Interviewer: The starting design is a 90-residue minibinder against barstar, the barnase inhibitor, from Ruminococcus.

Target sequence: MKYFVHNNERVSTVYYEFFKGEWDWDKGDRYHNDGSIFLHDDIMYTCGLEEILKNVLPDYDDCGENLIYPEKWEEVCRLAEKKGGIVKEITDEAAIWVEDAFENCGCFTILGL

Starting binder: MSEIERRLREIIEELEEIVEELEEILESGDDSGFEEVAERFEEAKEAFSEVRLLRLGFTEEDAPLFERVVDLYREARILVRAIKAQIAAR

Folding the sequences together gives this model.
């Protein structure tokens, strides 16, 4: 992958974790999972994805847990396609992982900083 | 020292104090000060969010300070959740 990294490829903690399924502290979920993909904060901010996420998810919290269902992700991808450039490349890169998350878990969660 | 660096260091110091207090609450089981510390944690979140808006101006020297802030913020959040779980179990 060009933009996302796997857990063992992270070089710091300054990444947004894309976590398959619904996040639940009571279930024992903890940060930095091997099934997750990670996007560095510099990329998230500069590529325009954070702006799109805030537009699609009015309650988006860059320090919280952001549950994403297929209808919301479809809108993110639509806006990324319209904007083009790096943000489109990023949503395209995530597509296979996101499809797997939707098929197996029904949703995914973006974990903030 | 730059303004960004100064703000990051102030947030680090506040979060370090918050984490220490939360650790004492969790270890002792004495949650009498928890609401006050939790309020300070929410204020620190606001300060963190504000400095994040300046990140296009971060230097290479600011990056490790920002990483320290992120680490401390996550640690405090884990502790807050653990303390809430202790209280709820009573």
């Amino acid at each position: 992958m060009k933009y996302f990294v796997h857990n063992n490829e992270r070089v710091s903690t300054v990444y947004y974790e894309f976590f398959k399924g619904e996040w639940d502290w009571d279930k024992g979920d903890r940060y930095h999972n091997d099934g997750s993909i990670f996007l560095h904060d510099d990329i998230m901010y500069t590529c325009g994805l954070e702006e799109i996420l805030k537009n699609v998810l009015p309650d988006y919290d860059d320090c919280g847990e952001n549950l994403i269902y297929p209808e919301k992700w479809e809108e993110v991808c639509r806006l990324a396609e319209k904007k083009g450039g790096i943000v489109k490349e990023i949503t395209d890169e995530a597509a296979i992982w996101v499809e797997d998350a939707f098929e197996n878990c029904g949703c995914f969660t973006i974990l903030g900083l | 020292m730059s303004e960004i660096e100064r703000r990051l260091r102030e947030i680090i110091e506040e979060l370090e104090e918050i984490v220490e207090e939360l650790e004492e609450i969790l270890e002792s089981g004495d949650d009498s000060g928890f609401e006050e510390v939790a309020e300070r944690f929410e204020e620190a979140k606001e300060a963190f969010s504000e400095v994040r808006l300046l990140r296009l101006g971060f230097t290479e020297e600011d990056a490790p300070l920002f990483e320290r802030v992120v680490d401390l913020y996550r640690e405090a959040r884990i502790l807050v959740r653990a303390i809430k779980a202790q209280i709820a179990a009573r």

How does it sit?

Designer: Every structure and change in binding here is a prediction, not a measurement. From binder helix 2, Lys45, Arg52 and Arg55 form salt bridges with an acidic patch on the target. Binder helix 3 runs past the target's Thr13 loop to its Tyr31 and Trp25. The binder's Phe48, Phe66 and Val70 gather around the target's last residue, Leu113.

Interviewer: How does R52N/R77N/R81M alter the interaction?

Designer: The predicted interaction is greatly diminished, with no reliable placement of the binder. Its Arg52 pairs with target Asp41, Glu50 and Asp62, and its Arg77 with target Glu65. Short, neutral asparagines cannot supply those salt bridges, a plausible cause, though the three replacements aren't separated. The start remains the working design.

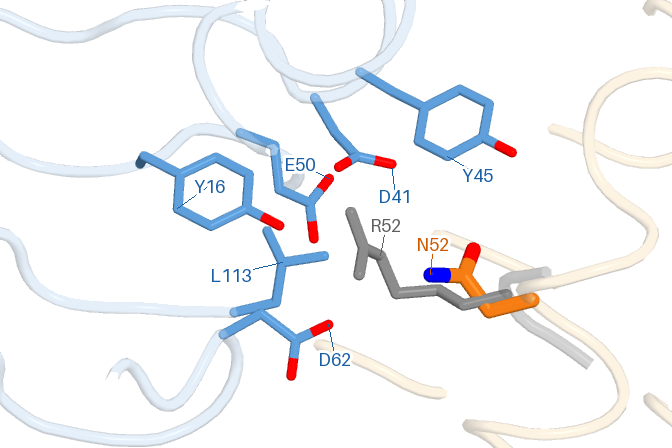
R52N laid onto the earlier pose, with the old side chain gray, the new one orange, and target residues including Asp41, Glu50 and Asp62 blue. Here and below, any dashes link polar atoms that lie close in one sampled model; some don't hold up in repeat predictions, and the text doesn't count them.

Interviewer: Does it bind better with K45R/R81M?

Designer: Yes, better by prediction, so this becomes the working design. Binder Arg45 keeps lysine's salt bridge to target Asp61, and binder Met81 rests on target Trp25 as arginine did. Nonpolar methionine may suit that ring better, but the contacts don't reveal which replacement helps.

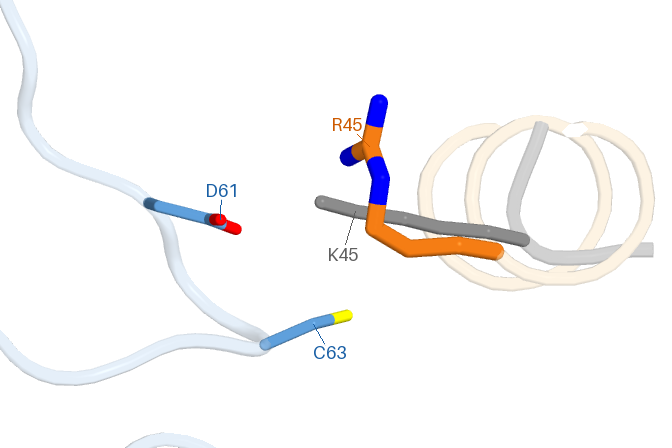
K45R beside target Asp61 and Cys63.

Interviewer: What happens to binding in the R74K/R77K mutant?

Designer: It is predicted to go up, and both replacements carry forward. Binder Lys77 adds a hydrogen bond to the target's Cys63 backbone while still pairing with its Glu65. Binder Lys74 keeps only one of arginine's three backbone partners, target Thr13, and binder Arg52 loses two salt bridges. With gains and losses mixed, the contacts don't fully explain the improvement.

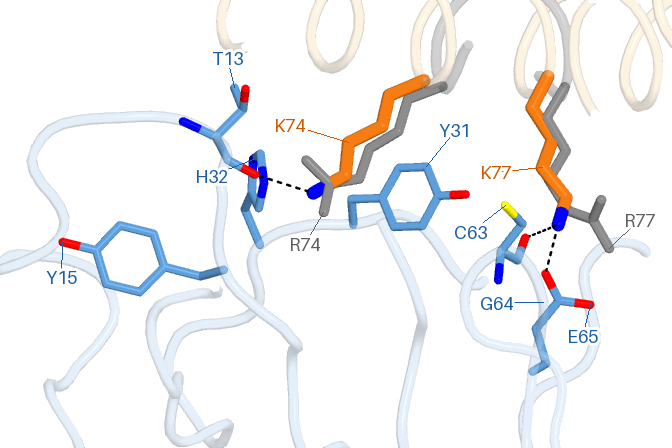
R74K/R77K with target Thr13, Tyr31, Cys63 and Glu65.

Interviewer: Give me a call on F48Q/K74R/M81H: keep, cut, or indifferent?

Designer: Indifferent; computed binding is flat, and the working design stands. Binder Gln48 exchanges packing against target Leu113 for a hydrogen bond to its backbone, and binder His81 adds one to target Trp25. Binder Arg74 gains no backbone partners and loses touch with target Leu113. The new bonds may simply offset the lost packing.

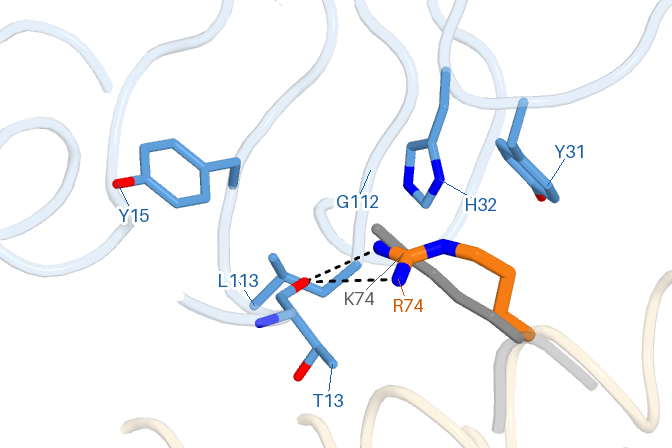
K74R near target Thr13, Tyr31 and Leu113.

Interviewer: Is complex formation favoured or disfavoured by R55E/M81S?

Designer: Strongly disfavoured, in the prediction. Binder Arg55 pairs with target Asp41 and Asp42, whereas glutamate puts a negative charge beside both. Turning attraction into repulsion is the likeliest cause, although the small binder Ser81, which still touches target Trp25, may contribute.

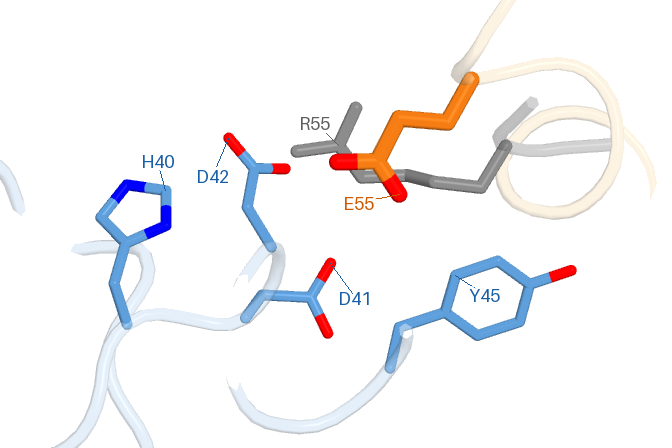
R55E facing target Asp41, Asp42 and Tyr45.

Interviewer: How does L53G/E67D/K77R change the interaction?

Designer: The modelled interaction is greatly diminished. The shorter binder Asp67 loses target Ser12, and binder Arg77 loses lysine's bond to the target's Cys63 backbone. Binder Gly53 gains a bond from its backbone to target Tyr45, but glycine tends to destabilise helices. Any of the three could be costly.

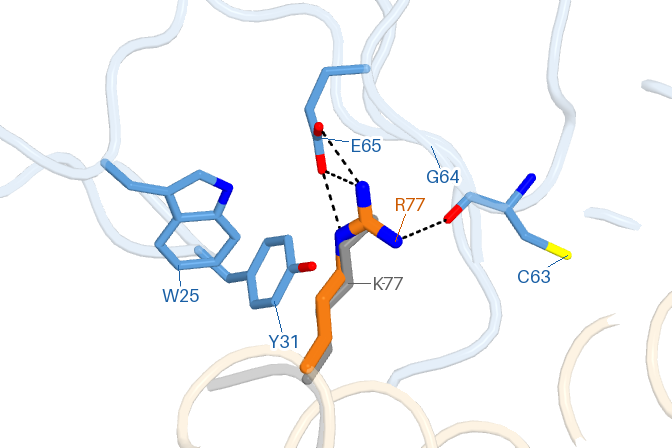
K77R near target Trp25, Cys63 and Glu65.

Interviewer: Is binding better with Y73R/K77R?

Designer: No, it is predicted to be about the same, so neither is adopted. Where tyrosine lay against target Leu113, binder Arg73 hydrogen-bonds to that residue's backbone. Meanwhile binder Arg77 again gives up the bond to target Cys63, so the effects may cancel.

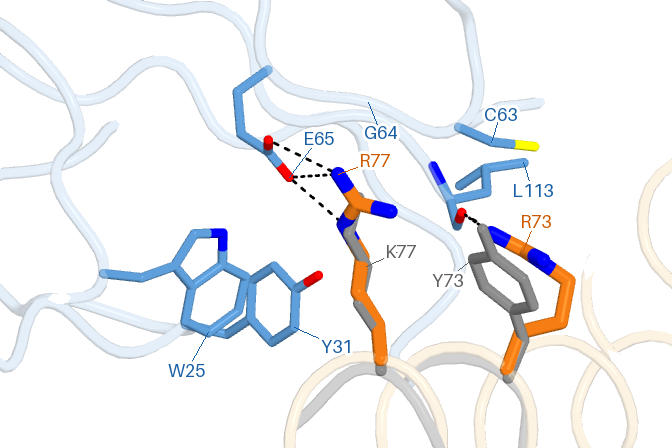
Y73R/K77R with target Trp25, Cys63, Glu65 and Leu113.

Interviewer: What happens to binding with D31V/D71N/M81H?

Designer: It is expected to go down. Binder position 31 lies in a loop, with no lasting target contact before or after. Binder Asn71 keeps aspartate's hydrogen bond to target Thr13, and binder His81 adds one to target Trp25. Binder Val70 does slip off target Thr13 and Val14, but the replaced residues show no obvious fault.

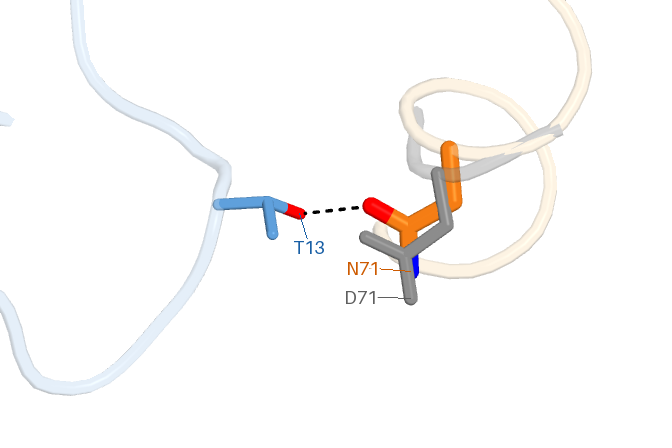
D71N beside target Thr13.

Interviewer: Keep, cut, or indifferent on E67Y/K74Y/M81G?

Designer: Cut; predicted binding worsens sharply. Binder Tyr74 reaches target His32 but forfeits the bond to the target's Thr13 backbone. Binder Tyr67 loses target Ser12, and binder Gly81 has no side chain to lay against target Trp25. The new contacts apparently cannot make up for these losses.

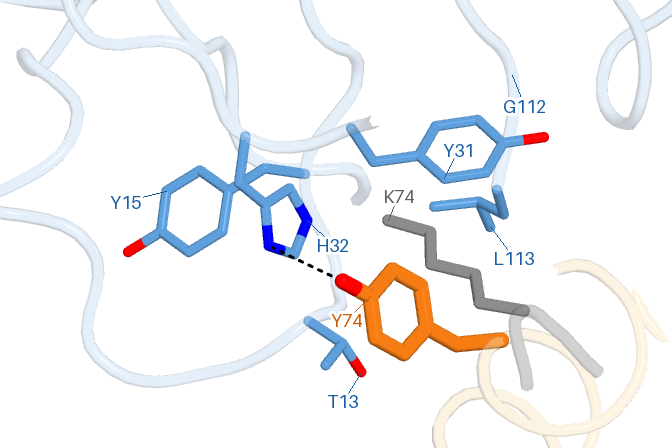
K74Y among target Thr13, Tyr31 and His32.

Interviewer: Does D71N/M81H favour or disfavour the complex?

Designer: It is predicted to disfavour it. The hydrogen bonds to target Thr13 and Trp25 match those in the mutant that also carries D31V, so the decline doesn't require that loop replacement. Since M81H also appears in a neutral mutant, suspicion leans toward D71N, perhaps because an amide accepts hydrogen bonds less strongly than a carboxylate. Neither replacement is isolated, though.

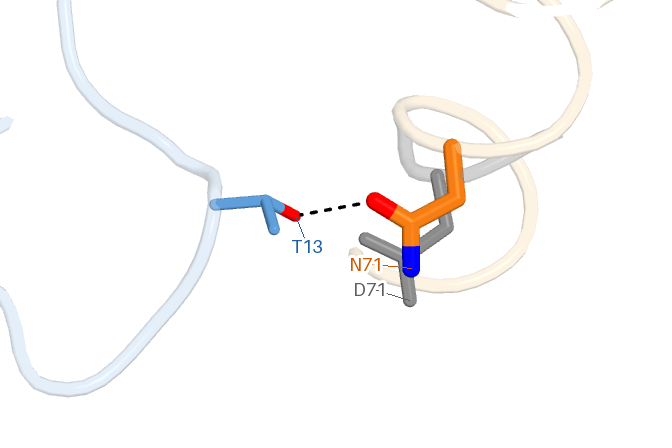
D71N and the target's Thr13.

Interviewer: How does K74F/K77R alter the interaction?

Designer: The computed interaction is much diminished. Binder Phe74 still lies against target Tyr31 and Leu113, but its ring cannot donate lysine's hydrogen bond to the target's Thr13 backbone. Binder Arg77 bonds to target backbone but loses target Glu65 and Trp25. Both mutants with a ring at binder position 74 fare badly, hinting that the site prefers a flexible, positive donor.

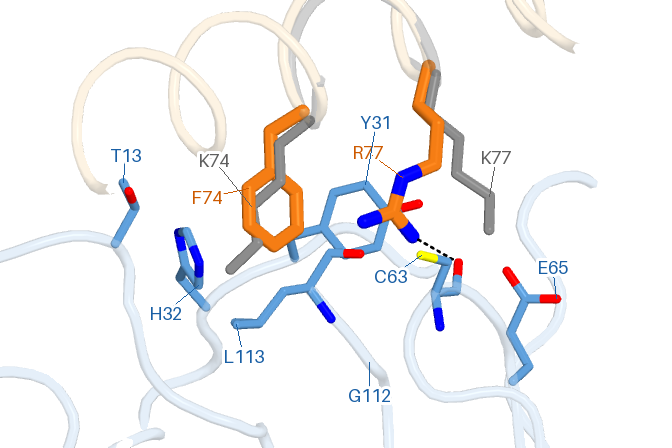
K74F/K77R with target Thr13, Tyr31, Cys63 and Leu113.

Interviewer: Does the binder hold on better with L56V/E67Y?

Designer: No, far worse by prediction. Binder Val56 scarcely reaches target Tyr45, which the longer leucine rests against. Binder Tyr67 again loses target Ser12, and neighbouring binder Phe66 comes off target Val14. Packing thins on both helices, which probably explains the drop.

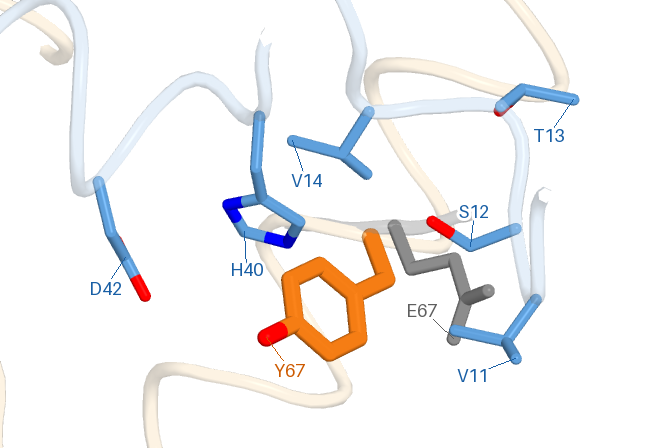
E67Y beside target Ser12, Thr13 and Val14.

Interviewer: What becomes of binding in the R55S/E67M/K74R mutant?

Designer: It is predicted to fall steeply, and the binder's placement is too uncertain to read new contacts. Serine cannot reproduce binder Arg55's salt bridges to target Asp41 and Asp42. That makes it a reasonable suspect, without clearing the other replacements.

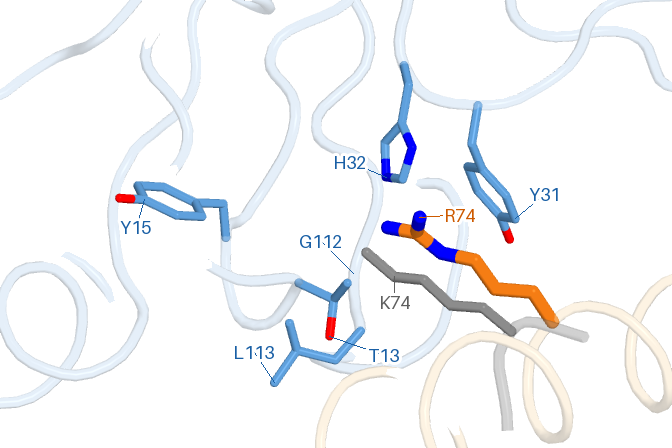
K74R with target Thr13, Tyr15 and Gly112.

Interviewer: Your call on S49N/R55Y/D71H?

Designer: Cut; modelled binding is much worse. Binder Tyr55 preserves the packing against target Tyr45 but neither salt bridge, suggesting that bulk is no substitute for charge here. Binder His71 also loses aspartate's hydrogen bond to target Thr13, while binder Asn49, like the serine before it, only grazes the target.

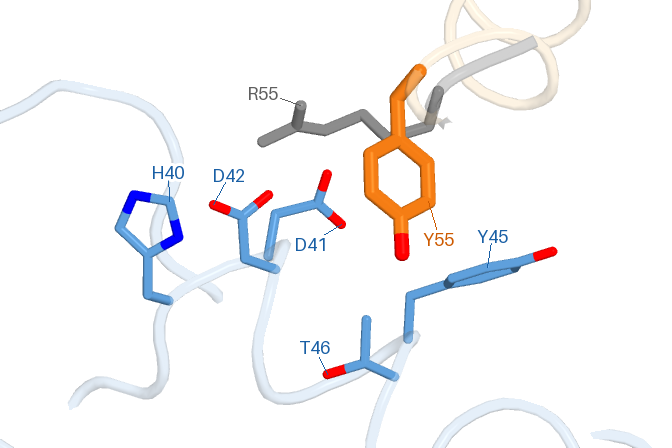
R55Y facing target Asp41, Asp42 and Tyr45.

Interviewer: Is complex formation favoured or disfavoured by F48Q/Y73R/K74R?

Designer: Favoured, in the prediction, and this becomes the working design. Two rings that supplied packing give way to hydrogen-bond donors: binder Gln48 bonds to the backbone of target Leu113, and binder Arg73 to that of target Cys63 and Leu113. Binder Arg74 engages the backbone of target Thr13, Tyr15 and Gly112, where lysine reached only the first. Each replacement also appears in a neutral mutant, so the benefit seems to depend on the combination.

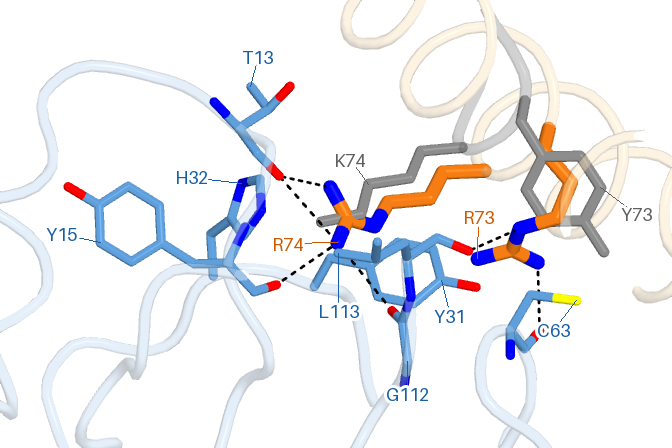
Y73R/K74R with target Thr13, Tyr15, Cys63, Gly112 and Leu113.

Interviewer: What does R52F/I78A do to the interaction?

Designer: It is predicted to diminish it greatly. Binder Phe52 sets a nonpolar ring against acidic side chains, giving up arginine's three salt bridges and its hydrogen bond to target Tyr16. That looks like the main cost, though binder Ala78 also falls short of target Tyr31.

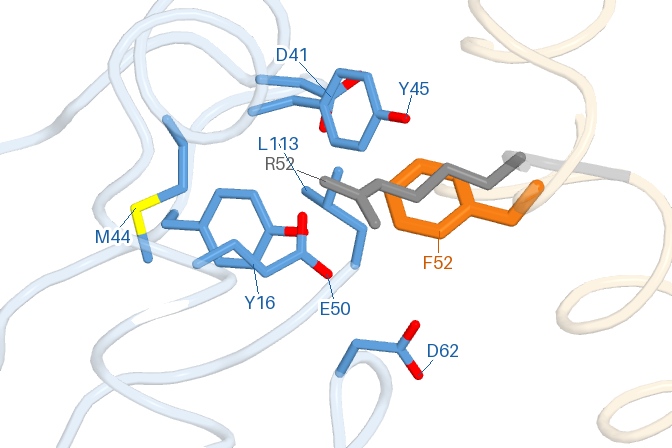
R52F among target Tyr16, Asp41, Glu50 and Asp62.

Interviewer: Does it bind better with E67D/R73L/K77R?

Designer: No, computed binding is far worse. Binder Asp67 stays bonded to target Thr13, and binder Arg77 gains a salt bridge to target Glu65. Binder Leu73, however, loses both of arginine's bonds to the target backbone and finds no stable contact, making it the likeliest source of the loss.

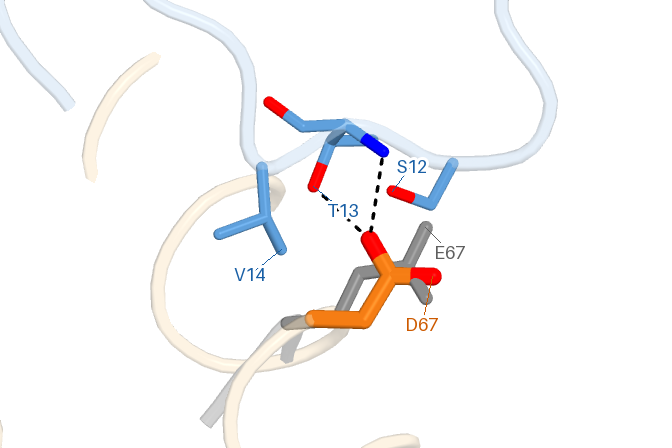
E67D beside target Ser12, Thr13 and Val14.

Interviewer: What happens to binding in the R52D/R73L mutant?

Designer: It is expected to drop sharply, and no dependable bound arrangement emerges. In the working design's position, binder Asp52 would face three target acids, while binder Leu73 could not replace arginine's hydrogen bonds. Both plausibly hurt.

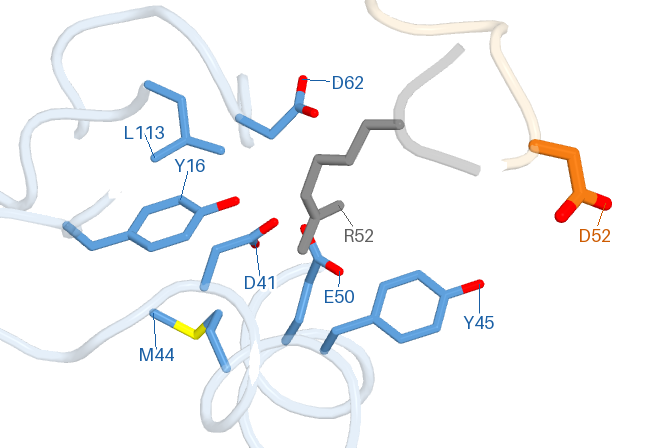
R52D laid onto the earlier pose, near target Asp41, Glu50 and Asp62.

Interviewer: Keep, cut, or indifferent on L53R/F66W?

Designer: Indifferent; predicted binding is flat, so neither carries forward. Binder position 53 bonds to target Tyr45 through its own backbone, which either residue can do. Binder Trp66 stays against target Leu113 and trades contact with target Val14 for a hydrogen bond to target Asp41, apparently an even exchange.

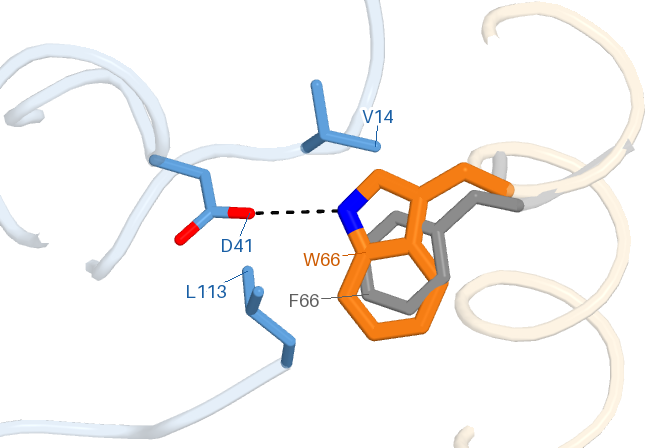
F66W with target Val14, Asp41 and Leu113.

Interviewer: Which design comes out best overall?

Designer: The one carrying K45R/F48Q/Y73R/R77K/R81M relative to the start, with binder position 74 back at its original arginine. Its predicted binding is far better than the starting design's, and its interface is modelled with confidence.

Final binder: MSEIERRLREIIEELEEIVEELEEILESGDDSGFEEVAERFEEAREAQSEVRLLRLGFTEEDAPLFERVVDLRREAKILVMAIKAQIAAR

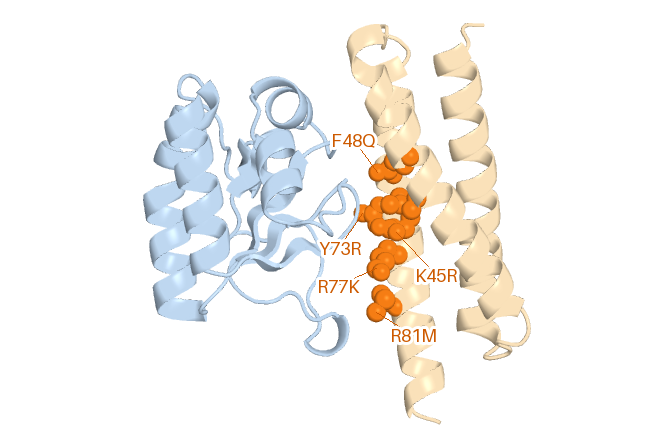
The whole final complex, with the target pale blue, the binder pale orange, and side chains that differ from the start as orange spheres.

Interviewer: What does this target want from a binder?

Designer: The predictions favour long, positive side chains over its acidic patch. Binder Arg52 serves target Asp41, Glu50 and Asp62, binder Arg55 serves target Asp41 and Asp42, and binder Arg45 serves target Asp61. Every mutant that replaces the arginine at 52 or 55 fares far worse.

They also favour hydrogen-bond donors that reach the target's backbone, supplied together by binder Gln48, Arg73 and Arg74. Arginine isn't automatically preferable, since no mutant restoring it at binder position 77 improves on lysine. Along the target's Thr13 loop, the favoured binder residues are Glu67 and Asp71.

Nonpolar packing completes the interface: binder Leu56 on target Tyr45, binder Phe66 and Val70 on target Leu113, and binder Ile78 and Met81 on target Trp25.

On the binder, the predictions argue against acidic or neutral residues at 52 and 55, leucine at 73, aromatic rings at 74, and trimming the side chains at 56, 78 or 81 to small ones. Because the replacements come in groups, these preferences are inferences, firmest where several mutants agree.